# Reading a nanobody interface, edit by edit

The target was a guanylate cyclase domain-containing protein from unclassified Elusimicrobiota, and this sequence may be one domain of it: MRKKTGGMTTKQFFGLVRGRNARNAAAVDARINKACGAELTVVSCDSSGFSRKTHEHGIIEFMDNMVKCHDALEKIVARHDGITLSDKADNLMLTFAEPLKAAACCIEMHRWLKRRNRSVPERKKYNICVGIHHGPLLRFADDAYGPAVNVAFKLGEDVAGKDDLMITGQVNEIIKKKFRTDYSRHVTIGGVTFDVYKVKYR

The binder was a nanobody, and here is its starting sequence: EVQLVESGGGLVQPGGSLTLSCAASGSIDFPYNMAWYRQAPGKKRELVAGIVFVGNAIYADSVKGRFTISRDNAKNSVYLQMNSLRAEDTAVYYCAVQLSFDDELDHWGQGTLVTVSS

In silico complex, binder last:
């Protein structure tokens, strides 16, 4: 049984959408929003160097190494009241009720990987690029869609480098009370400009 | 350097209660986890309870339901409430700071002795 159970599946969601029309749109939207609507902290963890390492060492060996690291990271996530919503290919999507727990979790994940990497050969080293945003989304039993997801993924995939923890201004306003952060740059996602900060950790 | 000072150990009868306290001071990498370990004579040191900076507590099976860990981040302190004490809880209890519970211990204190005896 999945750790995160309950709620509408993506299959059920698309079934409702296929049946949506001008006459029932308000009712369909209300049902979807009641069942799936949430405001959550979304974390995107992208595998550093995925394309290069799979080319150099083969995808099966990389995936074997990655899955074992992800299993350990998911224990850390659970300890911070996070949910591992998706573990696909080179990406791990996490959700948290609040940004403080997400930030503490991501720092521990980076530290765990850094310590682990000291005891393995170069080809086995594993690092992640992390983006965090907080905002509205539709959450399903097996996935999530919406603006918060899109922003977090852009940060993790395109903005965060190896071992970075990148956050939006919205997240920064909450976590700067307990964490050191430095301004990094502006980023435009879907026509909206976000200030982006880097979380400092040791 | 991180310093950890445990207190609250002592002699208690079976079924009794005791509260252990630990204060951390010095330069601590933030955020950090805190934990209680124990070591009985002739046995290996074992995790009793741990608590992450902003998240959940974890417990050894042998103490679940009897012990409660808590922390005060403003004071860099961790506490262990021990209820329904048994003879097998007799040990030196150590406070620890860790970056992850799956990692080697980073810092721990000198320990405080708990003796459960009639």
């Amino acid at each position: 049984m999945r750790k995160k159970t309950g709620g509408m599946t993506t299959k059920q969601f698309f079934g409702l959408v296929r049946g949506r029309n001008a006459r029932n749109a308000a009712a369909v939207d209300a049902r979807i929003n009641k069942a799936c609507g949430a405001e959550l902290t979304v974390v995107s963890c992208d595998s550093s160097g995925f394309s290069r390492k799979t080319h150099e060492h083969g995808i099966i060996e990389f995936m074997d190494n990655m899955v074992k690291c992800h299993d350990a990271l998911e224990k850390i996530v659970a300890r911070h009241d996070g949910i591992t919503l998706s573990d696909k290919a080179d990406n791990l999507m996490l959700t948290f009720a609040e940004p403080l727990k997400a930030a503490a979790c991501c720092i521990e994940m980076h530290r765990w990987l850094k310590r682990r990497n000291r005891s393995v050969p170069e080809r086995k080293k594993y690092n992640i690029c992390v983006g965090i945003h907080h905002g509205p989304l539709l959450r399903f039993a097996d996935d999530a869609y919406g603006p918060a997801v899109n922003v977090a993924f852009k940060l993790g995939e395109d903005v965060a480098g190896k071992d970075d923890l990148m956050i939006t201004g919205q997240v920064n306003e909450i976590i700067k009370k307990k964490f050191r952060t430095d301004y990094s740059r502006h980023v435009t996602i879907g026509g909206v400009t976000f200030d982006v900060y880097k979380v400092k950790y040791r | 350097e991180v310093q950890l000072v445990e207190s609250g150990g002592g002699l208690v009868q079976p079924g009794g209660s005791l509260t252990l306290s630990c204060a951390a001071s010095g330069s601590i990498d933030f955020p950090y986890n805190m934990a209680w370990y124990r070591q009985a004579p002739g046995k290996k040191r074992e995790l009793v309870a741990g608590i992450v900076f902003v998240g959940n507590a974890i417990y050894a099976d042998s103490v679940k339901g009897r012990f409660t860990i808590s922390r005060d981040n403003a004071k860099n302190s961790v506490y262990l409430q021990m209820n329904s004490l048994r003879a097998e809880d007799t040990a030196v209890y150590y406070c620890a700071v860790q970056l992850s519970f799956d990692d080697e211990l980073d810092h721990w204190g000198q320990g405080t002795l708990v003796t459960v005896s009639s």

Residues are numbered sequentially along each chain, so these are not standard antibody numbers. Every structure and binding effect we will discuss was computed, and it would take experiments to confirm them.

Let's begin with the site, which was mostly helical and rich in positive charge. The binder's first recognition loop, CDR1, lay against target A104, I107, R111, K178 and F179. CDR2 met target R79, H80, D81 and K101, while CDR3 reached target R79, E108, R111 and R115.

Each variant was made from, and compared with, the best design up to that point, which we will call the parent sequence.

## CDR2 and its neighboring loops

The first variant carried F53Y and was predicted to bind more tightly. Binder F53, in CDR2, only grazed target K178, and the tyrosine did the same. The edit kept the aromatic ring and added a hydroxyl group, but the contacts did not explain the gain. Y53 was carried forward in the new parent sequence.

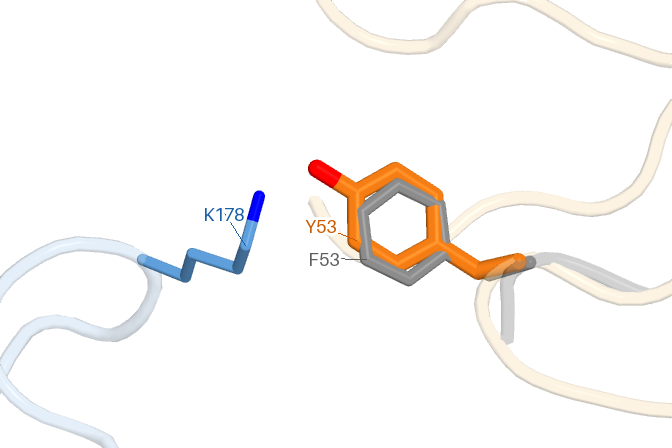
F53Y is shown beside target K178, with the old side chain in gray, the new one in orange and the target in blue. Only one of the repeated predictions is pictured each time, with dashes for its possible hydrogen bonds; the text counts only contacts that most of the models share.

Next came Y53I together with D106Y in CDR3, and predicted binding was far weaker. In the parent sequence, binder Y53 brushed target K178 and binder D106 brushed target R115. The variant could not be placed reliably, so there were no new contacts to read. Losing a ring at 53 or a negative charge near an arginine might have mattered, but we cannot separate the two.

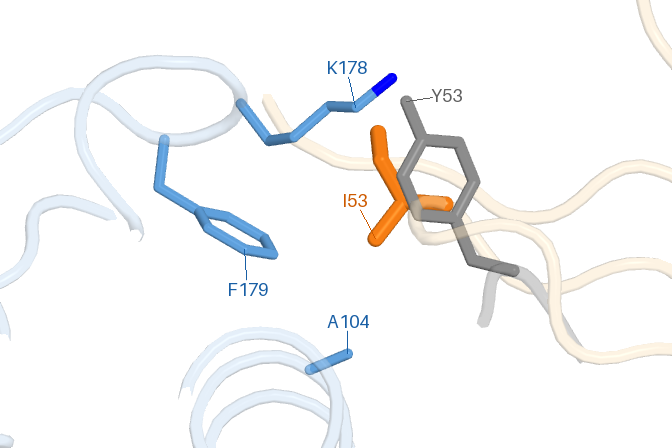
Y53I is shown with target A104, K178 and F179.

With V52Q, the nanobody was predicted to bind much more weakly. Binder V52 in CDR2 had rested against target R79 and H80, whereas the glutamine variant had no dependable position on the target. Valine is compact and nonpolar, so a longer, polar side chain may have fitted poorly against the arginine's stem and the histidine's ring.

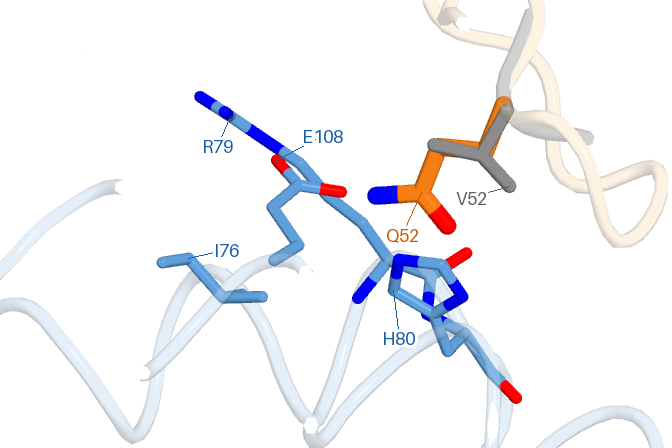
V52Q is overlaid on the parent sequence's pose, with target I76, R79, H80 and E108.

Pairing D29Q in CDR1 with V54T in CDR2 gave a large drop in predicted binding. Binder D29 had lain against target R202 and formed a salt bridge with it, while binder V54 had leaned on target L100 and K101. No trustworthy complex emerged afterwards. Glutamine removed the charge that a salt bridge needs, and threonine put a hydroxyl in place of a methyl. Either or both could have been responsible.

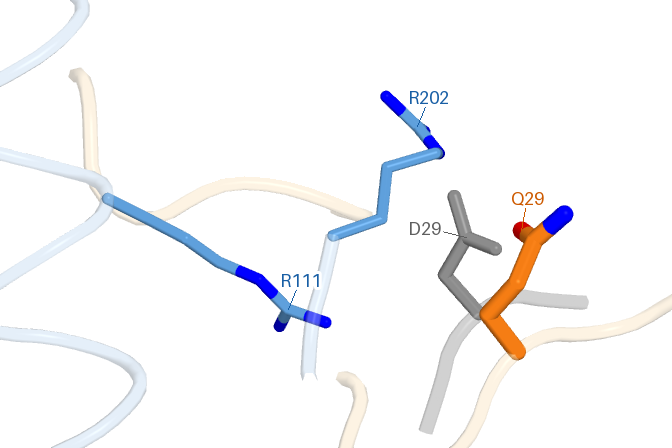
D29Q is laid onto the parent sequence's pose beside target R111 and R202.

The N56S variant was predicted to bind about as tightly as the parent sequence. Binder N56 in CDR2 had hydrogen-bonded to target D81, and its backbone had bonded to that of target R79. Serine kept the bond to D81 without the backbone link, which suggests that a smaller polar side chain could do much the same job. The parent sequence kept N56.

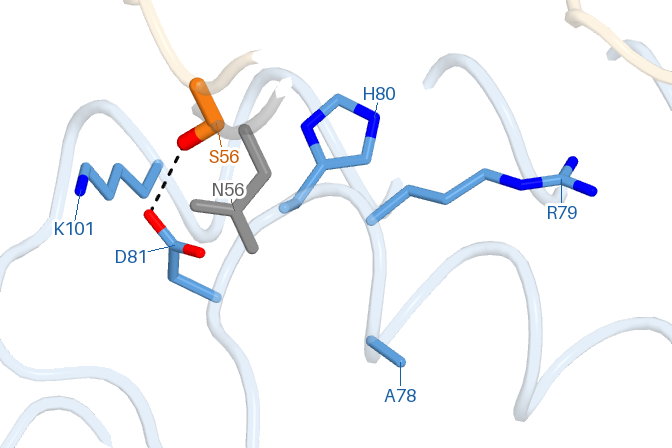
N56S appears among target A78, R79, H80, D81 and K101.

Back at position 53, Y53R was predicted to bind far more weakly. The tyrosine had made only glancing contact with target K178, yet with arginine the binder's placement became uncertain. A positive charge near that lysine may have been unfavorable. A need for an aromatic ring would also fit, given the earlier variant containing isoleucine.

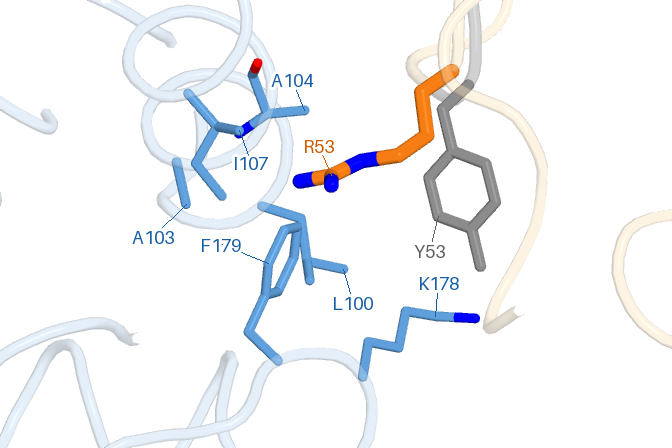
Y53R is overlaid on the parent sequence's pose, with target L100, A103, A104, I107, K178 and F179.

One residue along, V54S greatly weakened the computed binding. Valine had sat against target L100 and K101, and the serine variant found no convincing fit. A leucine and the carbon stem of a lysine offer nonpolar surface, which a small, polar serine would probably cover poorly. That made V54T a plausible contributor to the earlier paired loss, without proving it.

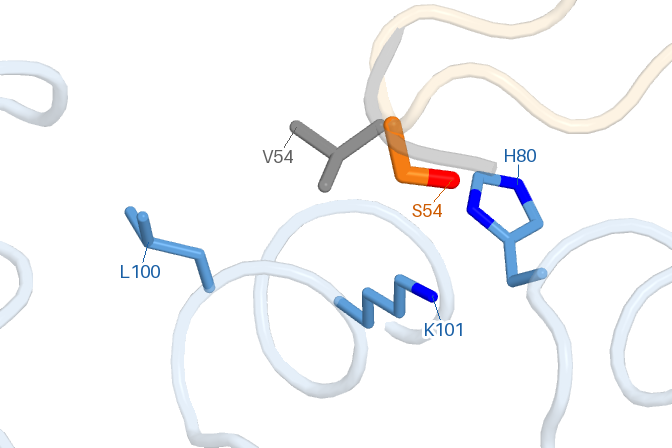
V54S is laid onto the parent sequence's pose near target H80, L100 and K101.

## The helical surface around target R79, E108 and R111

In CDR1, the F30G variant was predicted to bind more weakly. The backbone of binder F30 had hydrogen-bonded to target R111, whereas glycine merely skimmed target R111 and F179. How could removing a side chain affect a backbone bond? Glycine is very flexible, so the loop may have been held less firmly in place.

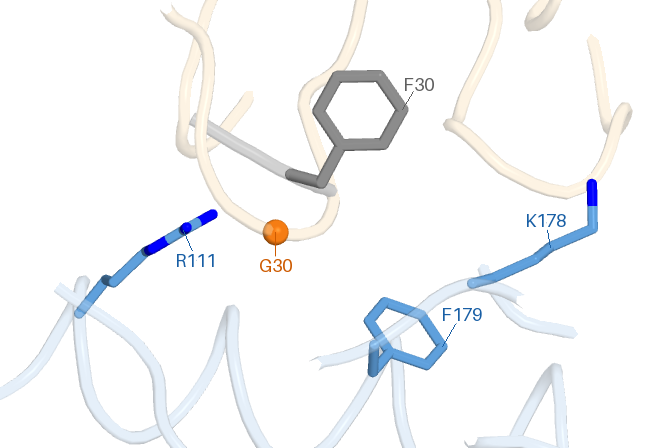
F30G is shown with target R111, K178 and F179.

The CDR3 edits L99S and S100Y came together, and the result was predicted to bind much more weakly. Binder L99 had pressed on target R111, and binder S100 had nestled against target E108 and hydrogen-bonded to it. The new complex was too uncertain to interpret. Tyrosine may have been too bulky for the serine's place, although the change at 99 could also have contributed.

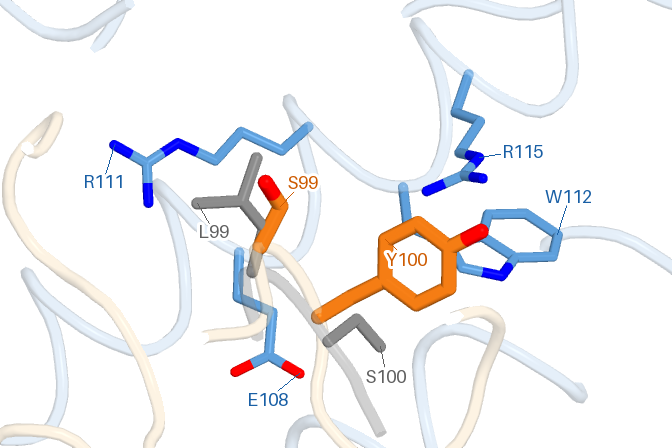
L99S and S100Y appear with target E108, R111, W112 and R115.

For P31I in CDR1, predicted binding fell sharply. Binder P31 had tucked against the hydrophobic patch of target A104, I107 and F179, with its backbone hydrogen-bonded to target R111. The isoleucine variant had no reliable placement. Since isoleucine is hydrophobic too, the likely lesson is that proline's compact shape or its restraint on the backbone mattered.

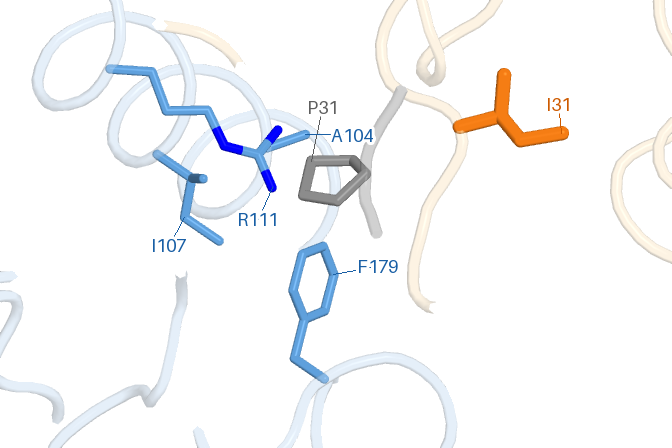
P31I is overlaid on the parent sequence's pose, with target A104, I107, R111 and F179.

V52I in CDR2 left predicted binding essentially unchanged. Valine had contacted target R79 and H80; isoleucine kept only H80, and binder P31 lost its packing against target A104. Set beside V52Q, this suggests that the position tolerated a little more bulk if it stayed nonpolar. The parent sequence retained valine.

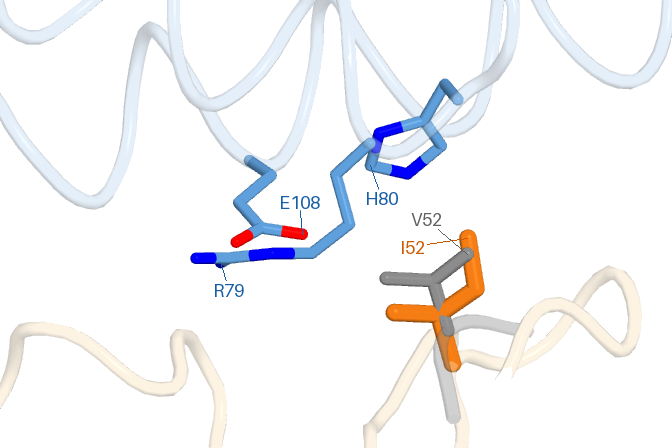
V52I is shown beside target R79, H80 and E108.

A variant combining Y53Q in CDR2 with F101E in CDR3 was predicted to bind far more weakly. Binder Y53 had lightly touched target K178, and binder F101 had lain against target R79. Afterwards, no clear binding arrangement emerged. You might expect glutamate to suit an arginine, but both edits removed an aromatic ring, and their effects cannot be untangled. The parent sequence still carried F53Y alone.

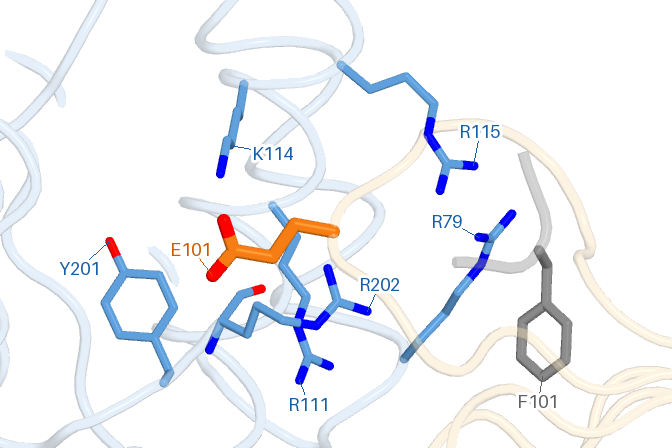
F101E is laid onto the parent sequence's pose, with target R79, R111, K114, R115, Y201 and R202.

With L99G and F101L, both in CDR3, the nanobody was predicted to bind more tightly. Binder L99 had rested on target R111, whereas glycine only grazed target E108 and R111. Leucine at 101 kept the phenylalanine's contact with target R79 and added a backbone hydrogen bond to target E108. Between them, binder S100 gained packing against target W112. Smaller residues may have let the loop settle closer to the helix, though this variant alone could not credit either edit. Both joined the parent sequence.

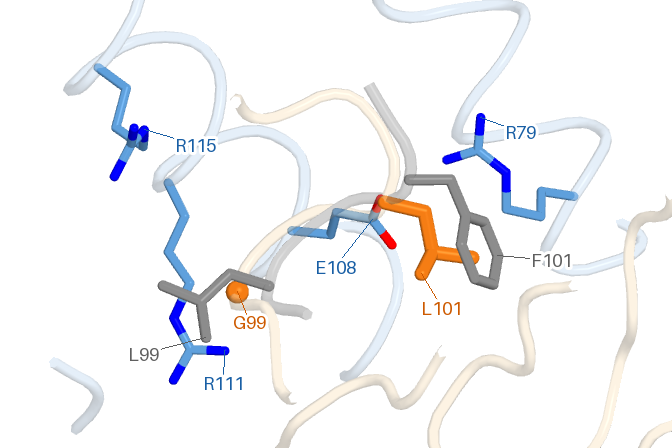
L99G and F101L are shown with target R79, E108, R111 and R115.

## Along CDR3 and CDR1

Further along CDR3, L105P tightened the predicted binding. Neither leucine nor proline made a lasting contact with the target, so the contacts offered no explanation. Proline restricts the backbone and may have steadied the loop in a useful shape. P105 was carried forward alongside Y53, G99 and L101.

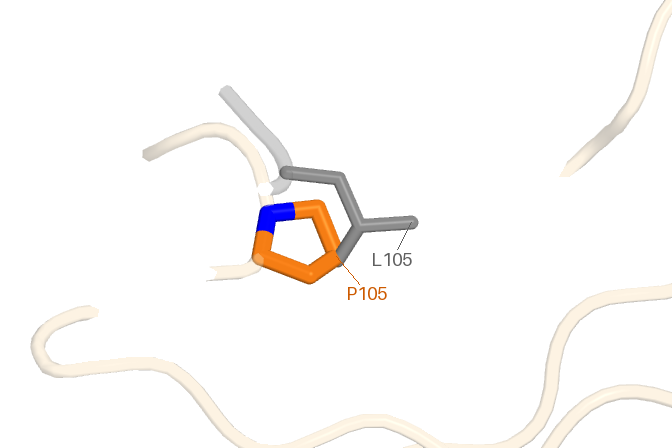
L105P is shown with no target residue close enough to be drawn.

The CDR1 variant carrying D29N and F30Y was predicted to bind much more weakly. Both original residues had hydrogen-bonded to target R111 through their backbones. Binder D29 had also contacted target R202, and binder F30 had lain against target K178 and F179. The variant could not be positioned with any certainty. Losing a charge near arginine or adding a hydroxyl to a packed ring might explain this, but neither edit was tested alone.

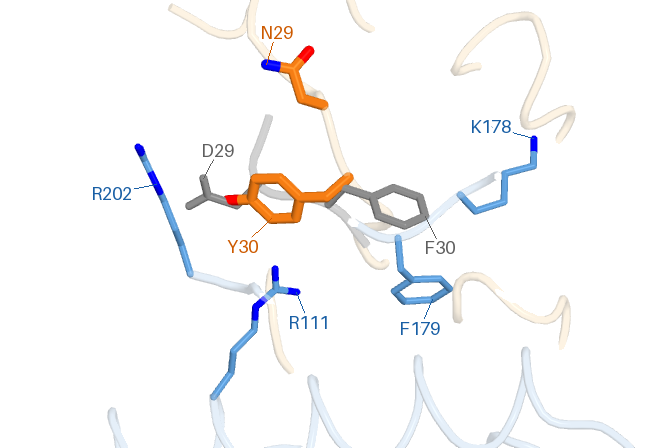
D29N and F30Y are overlaid on the parent sequence's pose, with target R111, K178, F179 and R202.

L101F put phenylalanine back into CDR3, and modelled binding became far weaker. Both side chains rested against target R79, but the backbone hydrogen bond to target E108 disappeared with phenylalanine. This variant isolated position 101: with binder G99 and P105 present, the predictions strongly preferred leucine. Perhaps the larger ring kept the backbone away from the glutamate. Leucine stayed.

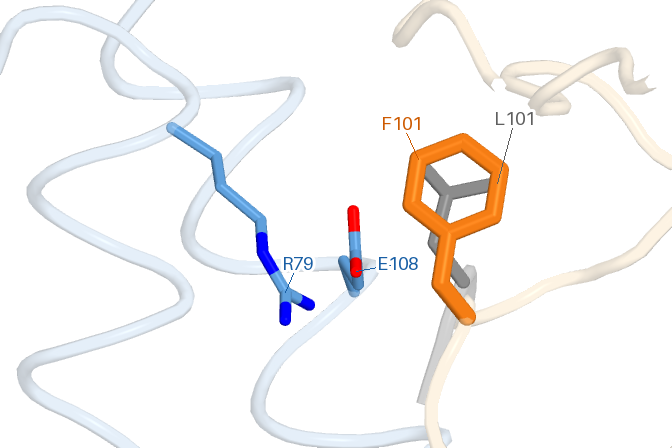
L101F is shown with target R79 and E108.

The D103E variant, also in CDR3, was predicted to bind far more weakly. Binder D103 had leaned on target R115. Glutamate kept that contact, added a salt bridge to it and reached target W112. Elsewhere, however, binder V54 lost its packing with target L100, binder S100 lost its packing with target W112, and binder L101 lost its backbone bond to target E108. The longer side chain may have gained its local contacts by shifting the rest of the interface, and the edit was not kept.

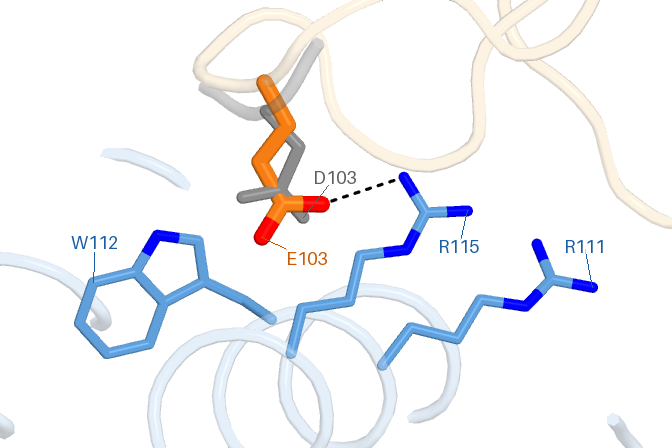
D103E appears with target R111, W112 and R115.

## The whole interface

The best design of the series carried F53Y, L99G, F101L and L105P, and it was predicted to bind far more tightly than the starting nanobody.

Here is its sequence: EVQLVESGGGLVQPGGSLTLSCAASGSIDFPYNMAWYRQAPGKKRELVAGIVYVGNAIYADSVKGRFTISRDNAKNSVYLQMNSLRAEDTAVYYCAVQGSLDDEPDHWGQGTLVTVSS

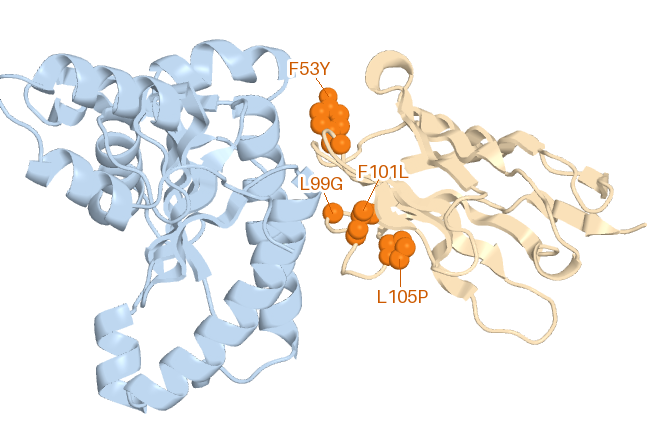
The final complex is shown with the target in pale blue, the binder in pale orange and the side chains that differ from the start as orange spheres.

So what did this target want from a binder? In CDR1, the predictions favored proline at 31 against target A104, I107 and F179, and phenylalanine at 30 beside target K178 and F179. The loop's backbone bonded to target R111, and binder N33, which was never varied, bonded to target E108. Binder D29 lay against target R202, although the value of its charge was never isolated.

In CDR2, they favored nonpolar, branched side chains: valine or isoleucine at 52 by target H80, and valine at 54 by target L100 and K101. Tyrosine did best at 53 despite its slight contact, and either asparagine or serine at 56 supplied a hydrogen bond to target D81.

In CDR3, they favored leucine at 101, resting on target R79 and joining binder S100 in bonding to target E108, in a loop that also held G99 and P105. An acidic stretch faced the target's arginines, with binder D102 forming a salt bridge to R79, and binder D103 and E104 meeting R115.

The predictions argued against polar replacements at binder positions 52 and 54, arginine at 53, glycine at 30, isoleucine at 31, and the larger phenylalanine at 101 or glutamate at 103. Above all, they favored keeping the fit of the three loops together, even over gaining a salt bridge.